Scientist: The target is a 4Fe-4S binding protein from Clostridia: MAFLIDSDKCIGCGACAFVCLFDVPVPTDENKLKYIIDIKNCLGCGQCEDVCPNNAIFPAPGHKRIAKVFIDQDKCIGCSICARVCVTKAPQGKVREPFTIDQSKCIQCGLCAAKCKHEAIIVEYLD

The starting nanobody, numbered sequentially along its chain, is: QVQLVESGGGLVQAGGSLRLSCAASGNLGHYYIWGWYRQTPGSQRELVATILLVRNVEAGNTNYVDSVKGRFTISGDNAKNTVYLQMSSLKPEDTAVYYCNLVDRDLYPYERYRYWGQGTQVTVSS

Predicted starting complex, target first:
Amino acid sequence: MAFLIDSDKCIGCGACAFVCLFDVPVPTDENKLKYIIDIKNCLGCGQCEDVCPNNAIFPAPGHKRIAKVFIDQDKCIGCSICARVCVTKAPQGKVREPFTIDQSKCIQCGLCAAKCKHEAIIVEYLD
Amino acid sequence: QVQLVESGGGLVQAGGSLRLSCAASGNLGHYYIWGWYRQTPGSQRELVATILLVRNVEAGNTNYVDSVKGRFTISGDNAKNTVYLQMSSLKPEDTAVYYCNLVDRDLYPYERYRYWGQGTQVTVSS
């Protein structure tokens, strides 16, 4: 469940660190010559791969990126945390009623699932 | 096939302003990550700013390198497939070739394409 950086292709631009909602990519030294992903903290959303200008980022062997994020209506209590944290405002609903995720706005980053205390948000990965 | 065309570069005095534009030709997918990068001779291409745009979402998520925060603004126009970089309070160290970058991601089927512009020169005189 992680992405990796090929140091030979990395140009040290830092784009991956700027887009990561979990602050996972870090420089390899103080001079920011290359970046590395701490695989223990990576949720596998793939935003870093999308932004990398030099194709340096790829899924670890056996890992696929997030394909779909949706809310289990039976588990959701309507706390609205997912709507407050989402950068594209994809979760929709009213407080104390189950929320749904507008798939046309969702970028499959997984942040809402990481913040949901009731484990109501289901993450599906590409094949 | 998408092509990117930058415009708006040129020569400007320190303290001045420029607005860069980058227009994409062709059909874009669901989700766009636009970036502005800059490069001086002998150096690696450096990130300046990014904006994440999603079809039918009016506000984008922006990020900036520290050296340009408060001076540069990235924005996008989904209807025109165009990204802008408004540069204010320009300094001689902002002198570089500026490149736009686009990652166009489609969700179904999942596909991702990367494009670079040809670059536009920005020169800031003291």

Colleague: Every structure and outcome here is a computed prediction, with no lab measurement behind it.

Scientist: The first step changes the binder's tyrosine 31 to isoleucine in CDR1, leucine 52 to proline in CDR2 and leucine 107 to isoleucine in CDR3. Tyr31 hydrogen-bonds to target Gln47 and rests on target Asp50 and Ile107. Leu52 also meets that isoleucine, while Leu107 only grazes the target. Where does this land against the starting design?

Colleague: Below it, with no reliable pose predicted. Isoleucine cannot make the tyrosine's hydrogen bond, and proline may distort CDR2.

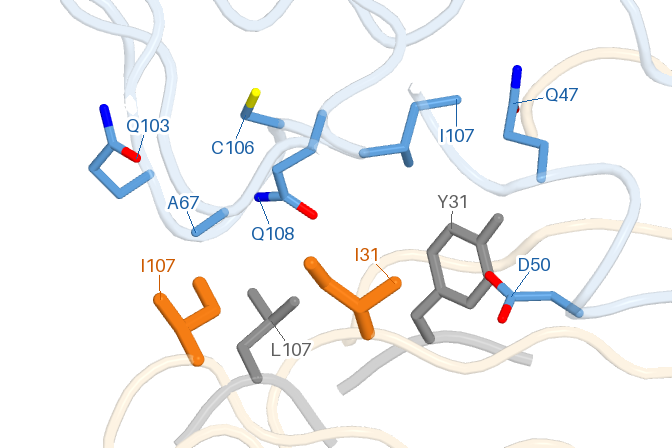
Tyrosine 31 to isoleucine and leucine 107 to isoleucine near target Gln47, Asp50 and Gln108, with old side chains gray, new ones orange and target residues blue. In every panel, a dashed line is a polar contact in that particular model; the text goes by what most predictions agree on, which may be fewer bonds.

Scientist: Back on the starting design, take tyrosine 31 to glycine, valine 103 to leucine and leucine 107 to glutamine. Val103, in CDR3, lies against target Asp50. Is this expected to strengthen binding?

Colleague: No, it is predicted to weaken it, and the binder has no dependable placement. Glycine removes the whole ring, and leucine may crowd the aspartate.

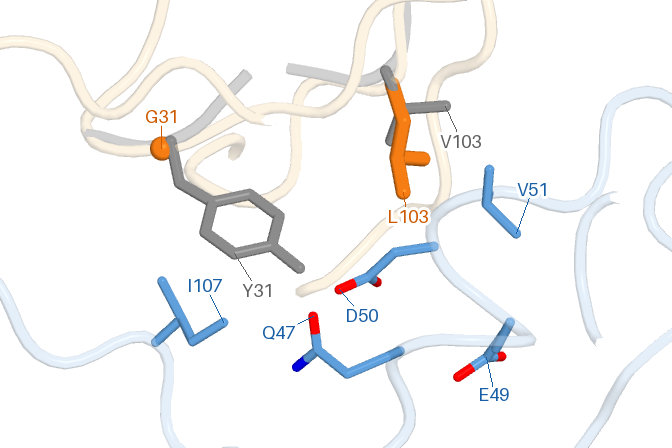
Tyrosine 31 to glycine and valine 103 to leucine, laid onto the earlier pose by target Gln47, Asp50 and Ile107.

Scientist: Next come leucine 52 to methionine, leucine 107 to serine and proline 109 to tyrosine. Pro109, in CDR3, has no lasting target contact. Is predicted binding tighter, looser or the same?

Colleague: About the same, so the starting design stays. Met52 covers target Ile107 as leucine did, and Ser107 and Tyr109 make no steady contact. Binder Tyr110 loses its hydrogen bonds to target Asp50 and Arg65, which suggests they are dispensable.

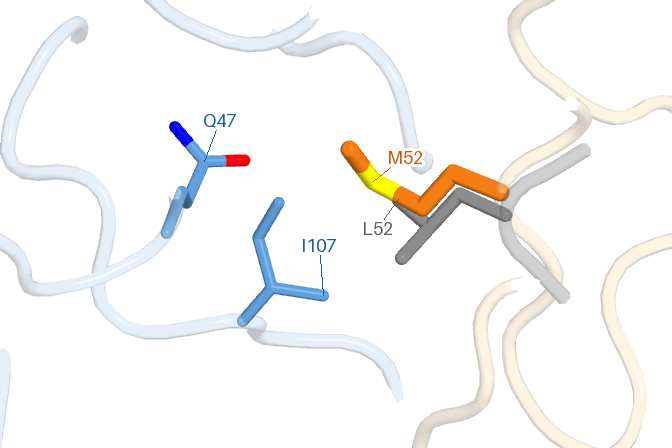
Leucine 52 to methionine beside target Gln47 and Ile107.

Scientist: Consider leucine 52 to phenylalanine, leucine 107 to lysine and arginine 114 to histidine. Arg114, in CDR3, hydrogen-bonds to target Asn55 and the backbone of target Glu49 and Cys52. True or false: this is predicted to favor binding.

Colleague: False; it is predicted to disfavor binding, and the pose is uncertain. Histidine probably lacks the reach and donor groups to bridge those three partners, though the other substitutions may contribute.

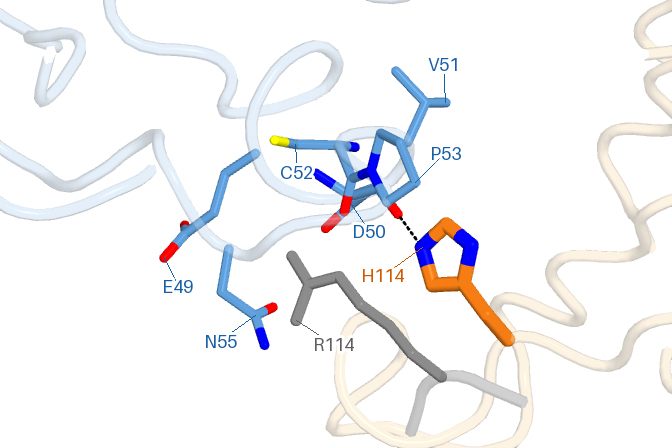
Arginine 114 to histidine near target Glu49, Cys52 and Asn55.

Scientist: What about valine 103 to histidine with arginine 105 to glutamate? Both old CDR3 residues meet target Asp50, Arg105 through a salt bridge. It also hydrogen-bonds to target Gln108 and sits near the like charge of target Arg65. Where does this fall?

Colleague: Below the starting design, without a convincing predicted pose. Glutamate might suit target Arg65, but it would repel target Asp50, which plausibly matters more.

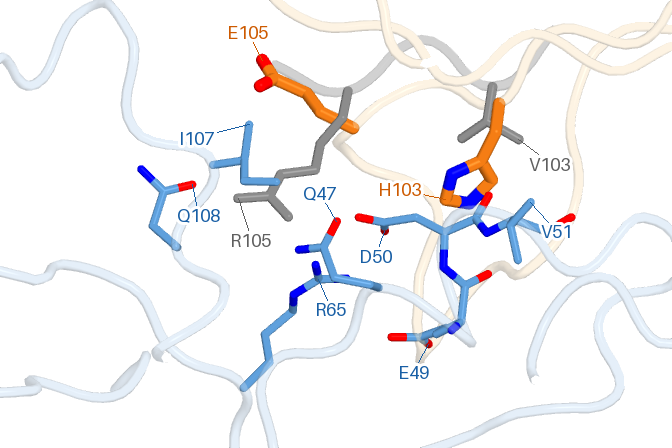
Arginine 105 to glutamate and valine 103 to histidine, laid onto the earlier pose by target Asp50, Arg65 and Gln108.

Scientist: Now take isoleucine 33 to phenylalanine, tyrosine 110 to threonine and arginine 114 to threonine. Ile33, in CDR1, touches target Asp50 and Val51, while Tyr110 and Arg114 make the hydrogen bonds already described. Is stronger binding predicted?

Colleague: Yes, it is, and this becomes the best design so far. Phe33 covers the same two residues, perhaps more fully. Thr110 loses contact, and Thr114 settles on target Pro53. Binder Arg112 picks up hydrogen bonds to target Asn55 and the Glu49 backbone, apparently standing in for the lost arginine. No single substitution can take the credit.

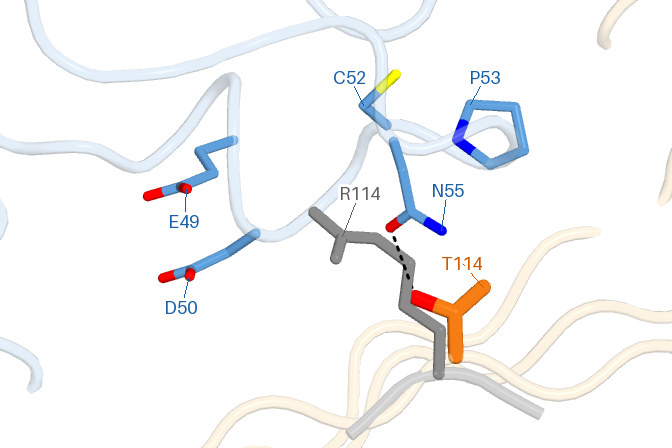
Arginine 114 to threonine near target Glu49, Pro53 and Asn55.

Scientist: On that design, try tyrosine 31 to histidine, leucine 52 to isoleucine and asparagine 101 to aspartate. Tyr31 now hydrogen-bonds to target Asp50, Leu52 only brushes the target, and Asn101 in CDR3 rests on target Pro53. What is the predicted verdict?

Colleague: Much looser, with no trustworthy pose. Histidine may fall short of the tyrosine's partner, and aspartate puts a charge against a nonpolar ring.

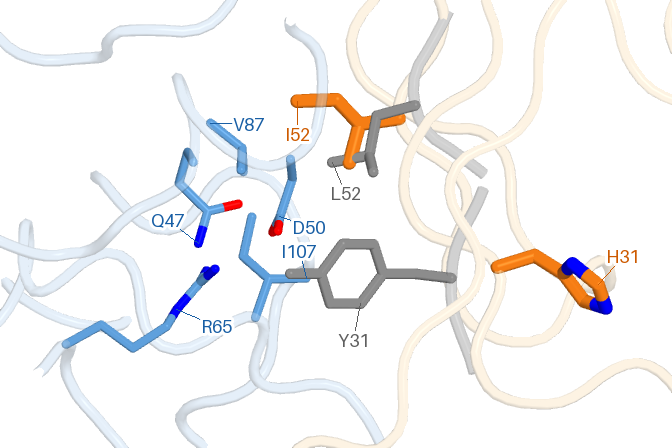
Tyrosine 31 to histidine and leucine 52 to isoleucine near target Asp50, Val87 and Ile107.

Scientist: The next step is phenylalanine 33 to glycine, tyrosine 108 to glutamate and arginine 112 to asparagine. Phe33 covers target Asp50 and Val51, and Tyr108 in CDR3 has no regular partner. Arg112 bonds to target Glu49, Cys52 and Asn55. True or false: binding is expected to benefit.

Colleague: False; it is predicted to suffer badly, and no clear pose emerges. Likely causes are the missing ring and the loss of the arginine that took over from position 114.

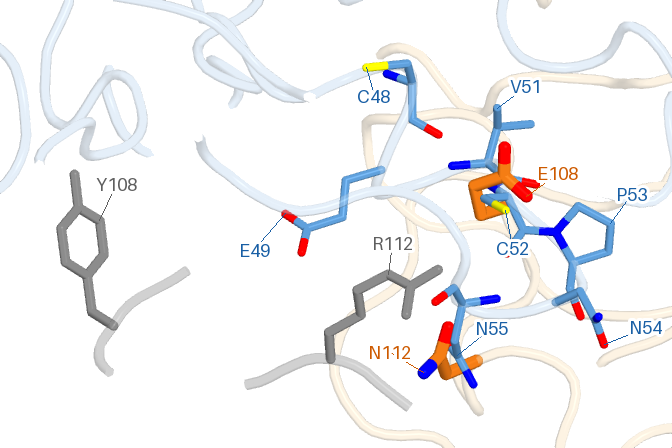
Arginine 112 to asparagine and tyrosine 108 to glutamate, laid onto the earlier pose by target Glu49, Cys52 and Asn55.

Scientist: Suppose we change asparagine 101 to leucine, arginine 105 to asparagine and arginine 112 to methionine. The old residues meet target Pro53, Asp50 and Glu49, respectively. Where does that land?

Colleague: Far below the best design so far, and the prediction cannot place it reliably. Removing two positive charges beside an acidic patch is the probable cost. Methionine is long, but cannot donate arginine's hydrogen bonds.

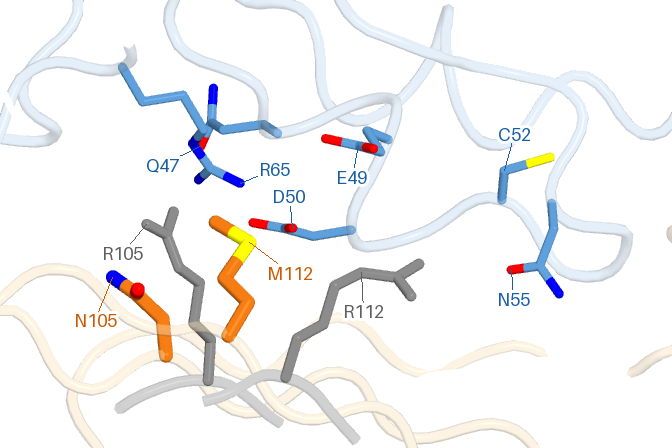
Arginine 112 to methionine and arginine 105 to asparagine near target Glu49, Asp50 and Asn55.

Scientist: Then there is phenylalanine 33 to isoleucine, leucine 107 to lysine and threonine 114 to histidine. Besides the Phe33 contacts, Leu107 now touches target Gln108, and Thr114 target Pro53. Is this predicted to bind more strongly?

Colleague: No, the prediction is that it binds more weakly. The pose shifts, Ile33 keeps only target Val51, Lys107 loses contact and His114 merely skims the surface. Binder Tyr31 also leaves target Asp50. New backbone hydrogen bonds elsewhere seem not to compensate.

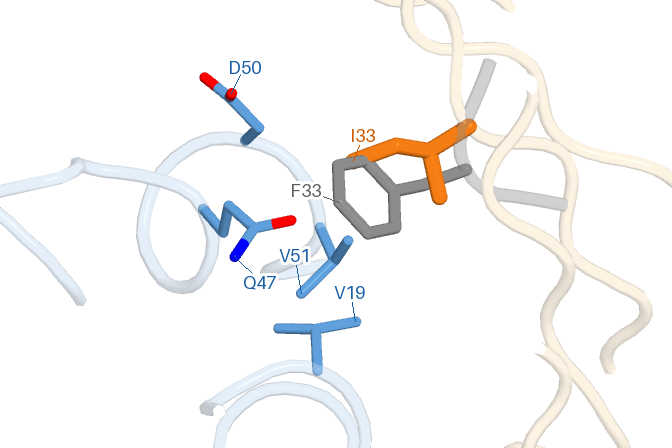
Phenylalanine 33 to isoleucine near target Asp50 and Val51.

Scientist: Take leucine 52 to arginine, threonine 110 to tyrosine and threonine 114 to arginine. Leu52 grazes target Val87 and Ile107, Thr110 has no steady partner, and Thr114 lies on target Pro53. Is modelled binding tighter, looser or the same?

Colleague: Tighter in the prediction, so all three carry forward. In a shifted pose, Arg52 hydrogen-bonds to target Gln47 and the Val19 backbone. Arg114 regains target Glu49, Cys52 and Asn55, while Tyr110 makes no steady contact. The arginines' long reach to oxygen atoms plausibly explains the gain.

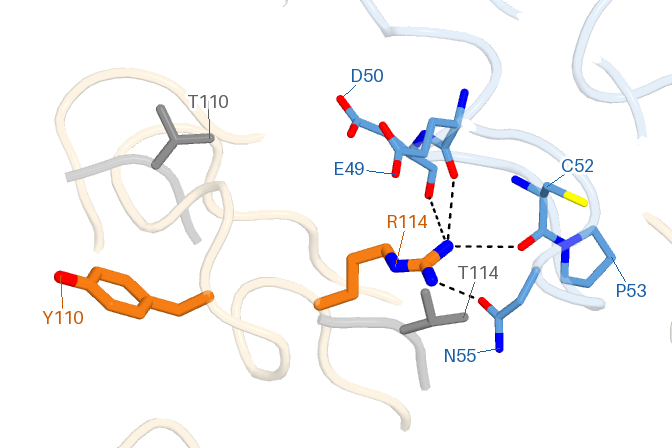
Threonine 114 to arginine and threonine 110 to tyrosine near target Glu49, Cys52 and Asn55.

Scientist: From there, try tyrosine 32 to leucine, phenylalanine 33 to isoleucine and arginine 52 to leucine. Tyr32, in CDR1, has no steady contact, Phe33 now meets only target Val51, and Arg52 has those two bonds. True or false: this is expected to favor binding.

Colleague: False; predicted binding is much weaker. Leu32 stays unengaged, Ile33 touches target Asp50, and Leu52 returns to target Ile107. Binder Arg114 also loses its bond to the target's Glu49 backbone, so the damage may spread beyond the substituted sites.

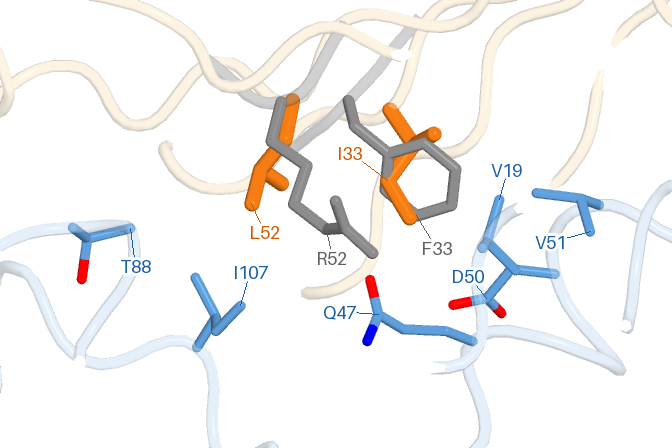
Arginine 52 to leucine and phenylalanine 33 to isoleucine near target Val19, Gln47, Asp50 and Ile107.

Scientist: How about valine 54 to threonine, arginine 105 to leucine and tyrosine 108 to glutamate? Val54, in CDR2, touches target Lys105. Binder Arg105 pairs with target Asp50, and Tyr108 now bonds to target Glu49 and lies against target Arg65 and Leu126. Where does it rank?

Colleague: Far below the best design so far, with no credible predicted pose. Leucine cannot form the salt bridge, and Glu108 could be repelled by target Glu49.

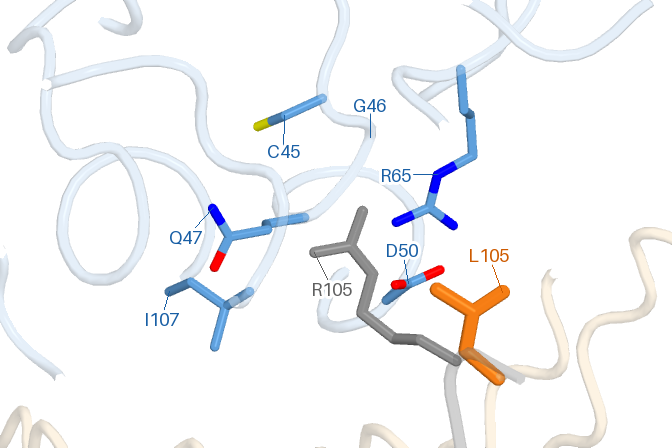
Arginine 105 to leucine near target Cys45, Asp50 and Arg65.

Scientist: Next are arginine 52 to glutamate, asparagine 56 to arginine and tyrosine 113 to aspartate. Asn56, in CDR2, brushes target Ser104 and Lys105. Tyr113, in CDR3, hydrogen-bonds to target Asp50 and Arg65. Is stronger binding expected?

Colleague: No, it is predicted to be far weaker. The binder docks differently, with Glu52 on target Phe18 and neither Arg56 nor Asp113 engaged. Glutamate cannot donate the bonds Arg52 made, which may have unsettled the pose.

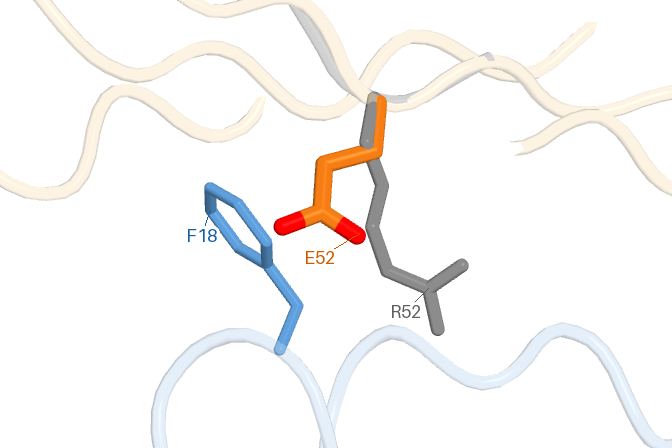
Arginine 52 to glutamate by target Phe18, with the old binder laid onto the new pose.

Scientist: Now consider arginine 52 to lysine, tyrosine 108 to isoleucine and tyrosine 113 to phenylalanine. All three old side chains hydrogen-bond to the target. What verdict does the prediction give?

Colleague: Much looser. The pose shifts, Lys52 merely touches target Val19, and Ile108 and Phe113 lose contact. Keeping a charge or a ring seems insufficient when these hydrogen bonds all go together.

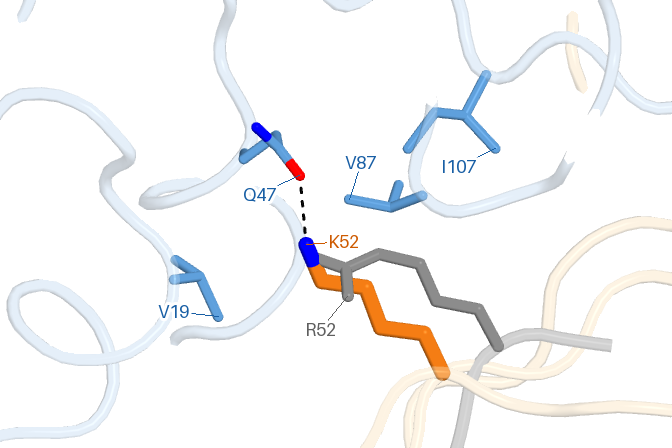
Arginine 52 to lysine near target Val19 and Gln47.

Scientist: Try arginine 52 to serine with tyrosine 108 to histidine, replacing the partners of target Gln47 and Glu49. True or false: this is predicted to help binding.

Colleague: False; it is expected to hinder it. In a different pose, Ser52 meets target Phe18, and His108 lies on target Ser104 and Lys105, bonding to the serine's backbone. These shorter side chains may be unable to hold the earlier arrangement.

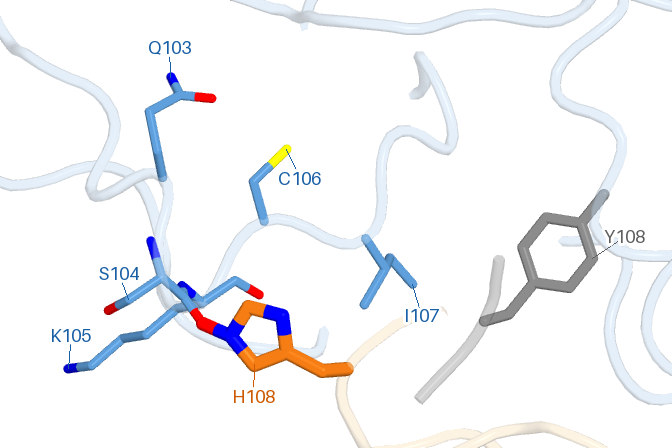
Tyrosine 108 to histidine near target Ser104 and Lys105, with the old binder laid onto the new pose.

Scientist: What of tyrosine 32 to serine and tyrosine 113 to aspartate? Tyr32 has no lasting contact, while Tyr113 bonds to target Asp50 and Arg65. Where does the pair land?

Colleague: Above the best design so far in the prediction, and both are kept. Neither new residue holds the target, and the shifted pose costs Arg52 its two bonds. However, binder His30 and Tyr31 gain hydrogen bonds to the backbone of target Ser104 and Cys106, so the benefit may come indirectly through CDR1. Asp113 also appeared in a variant predicted to be much weaker, so its surroundings seem to matter.

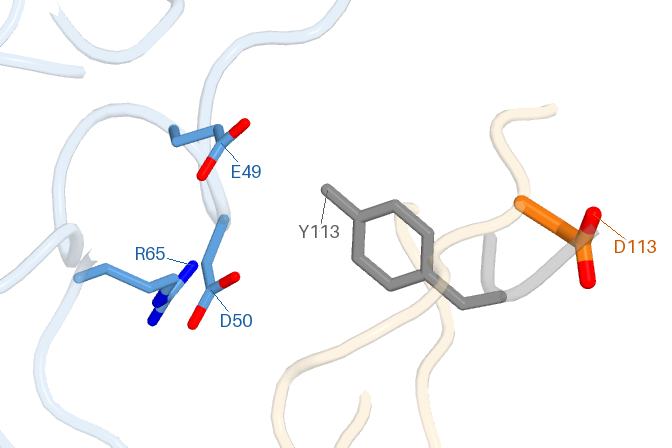
Tyrosine 113 to aspartate near target Glu49, Asp50 and Arg65.

Scientist: On that design, take tyrosine 31 to methionine and proline 109 to aspartate. Tyr31 bonds to target Cys106 and Gln108 and covers target Ile107. Pro109 now rests on target Arg65 and Ala67. Is this predicted to strengthen binding?

Colleague: No, it is expected to weaken it. Met31 retains only target Ile107, and Asp109 loses contact. Binder Tyr110 takes up target Arg65 and Ala67, but apparently cannot offset the lost hydrogen bonds.

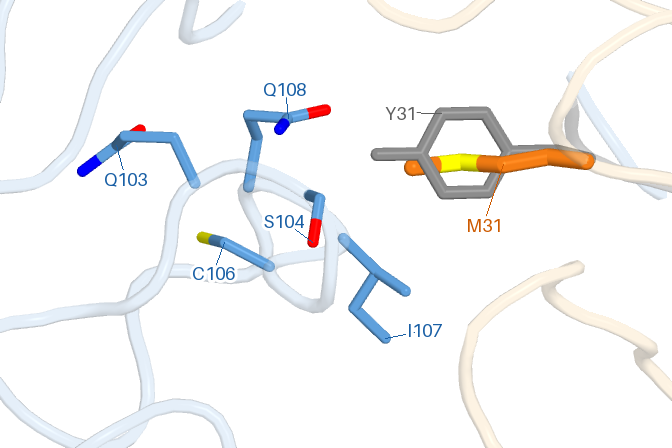
Tyrosine 31 to methionine near target Cys106, Ile107 and Gln108.

Scientist: Which design is best overall?

Colleague: The one that introduced Ser32 and Asp113, which also carries Phe33 and Arg52. It is predicted to be far better than the start, with moderate confidence in its interface: QVQLVESGGGLVQAGGSLRLSCAASGNLGHYSFWGWYRQTPGSQRELVATIRLVRNVEAGNTNYVDSVKGRFTISGDNAKNTVYLQMSSLKPEDTAVYYCNLVDRDLYPYERDRYWGQGTQVTVSS

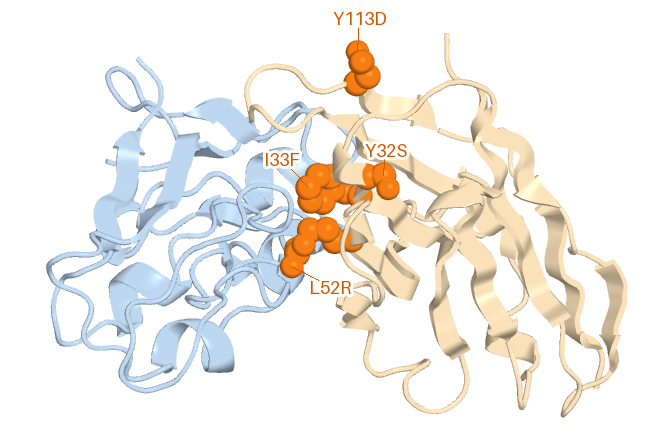
The whole final complex, with the target pale blue, the binder pale orange and side chains that differ from the start as orange spheres.

Scientist: So what does this target want from a binder?

Colleague: The predictions favor arginines around its acidic Glu49 and Asp50. Binder Arg105 and Arg112 form salt bridges there, while Arg114 bonds to the target's backbone and Asn55. They also favor tyrosine at binder position 31, combining hydrogen bonds with packing at target Cys106 to Gln108, and phenylalanine at 33 against target Asp50. Arginine is preferred at 52, although its final contact, with target Ile107 alone, does not explain why. Framework Tyr37, Leu47 and Trp116 supply nonpolar cover for target Cys13, Phe18 and Pro53.

The predictions argue against acidic or neutral replacements at binder positions 105 and 112, against giving up Tyr31, and against shrinking Phe33. Because substitutions always came in groups, these preferences remain inferences.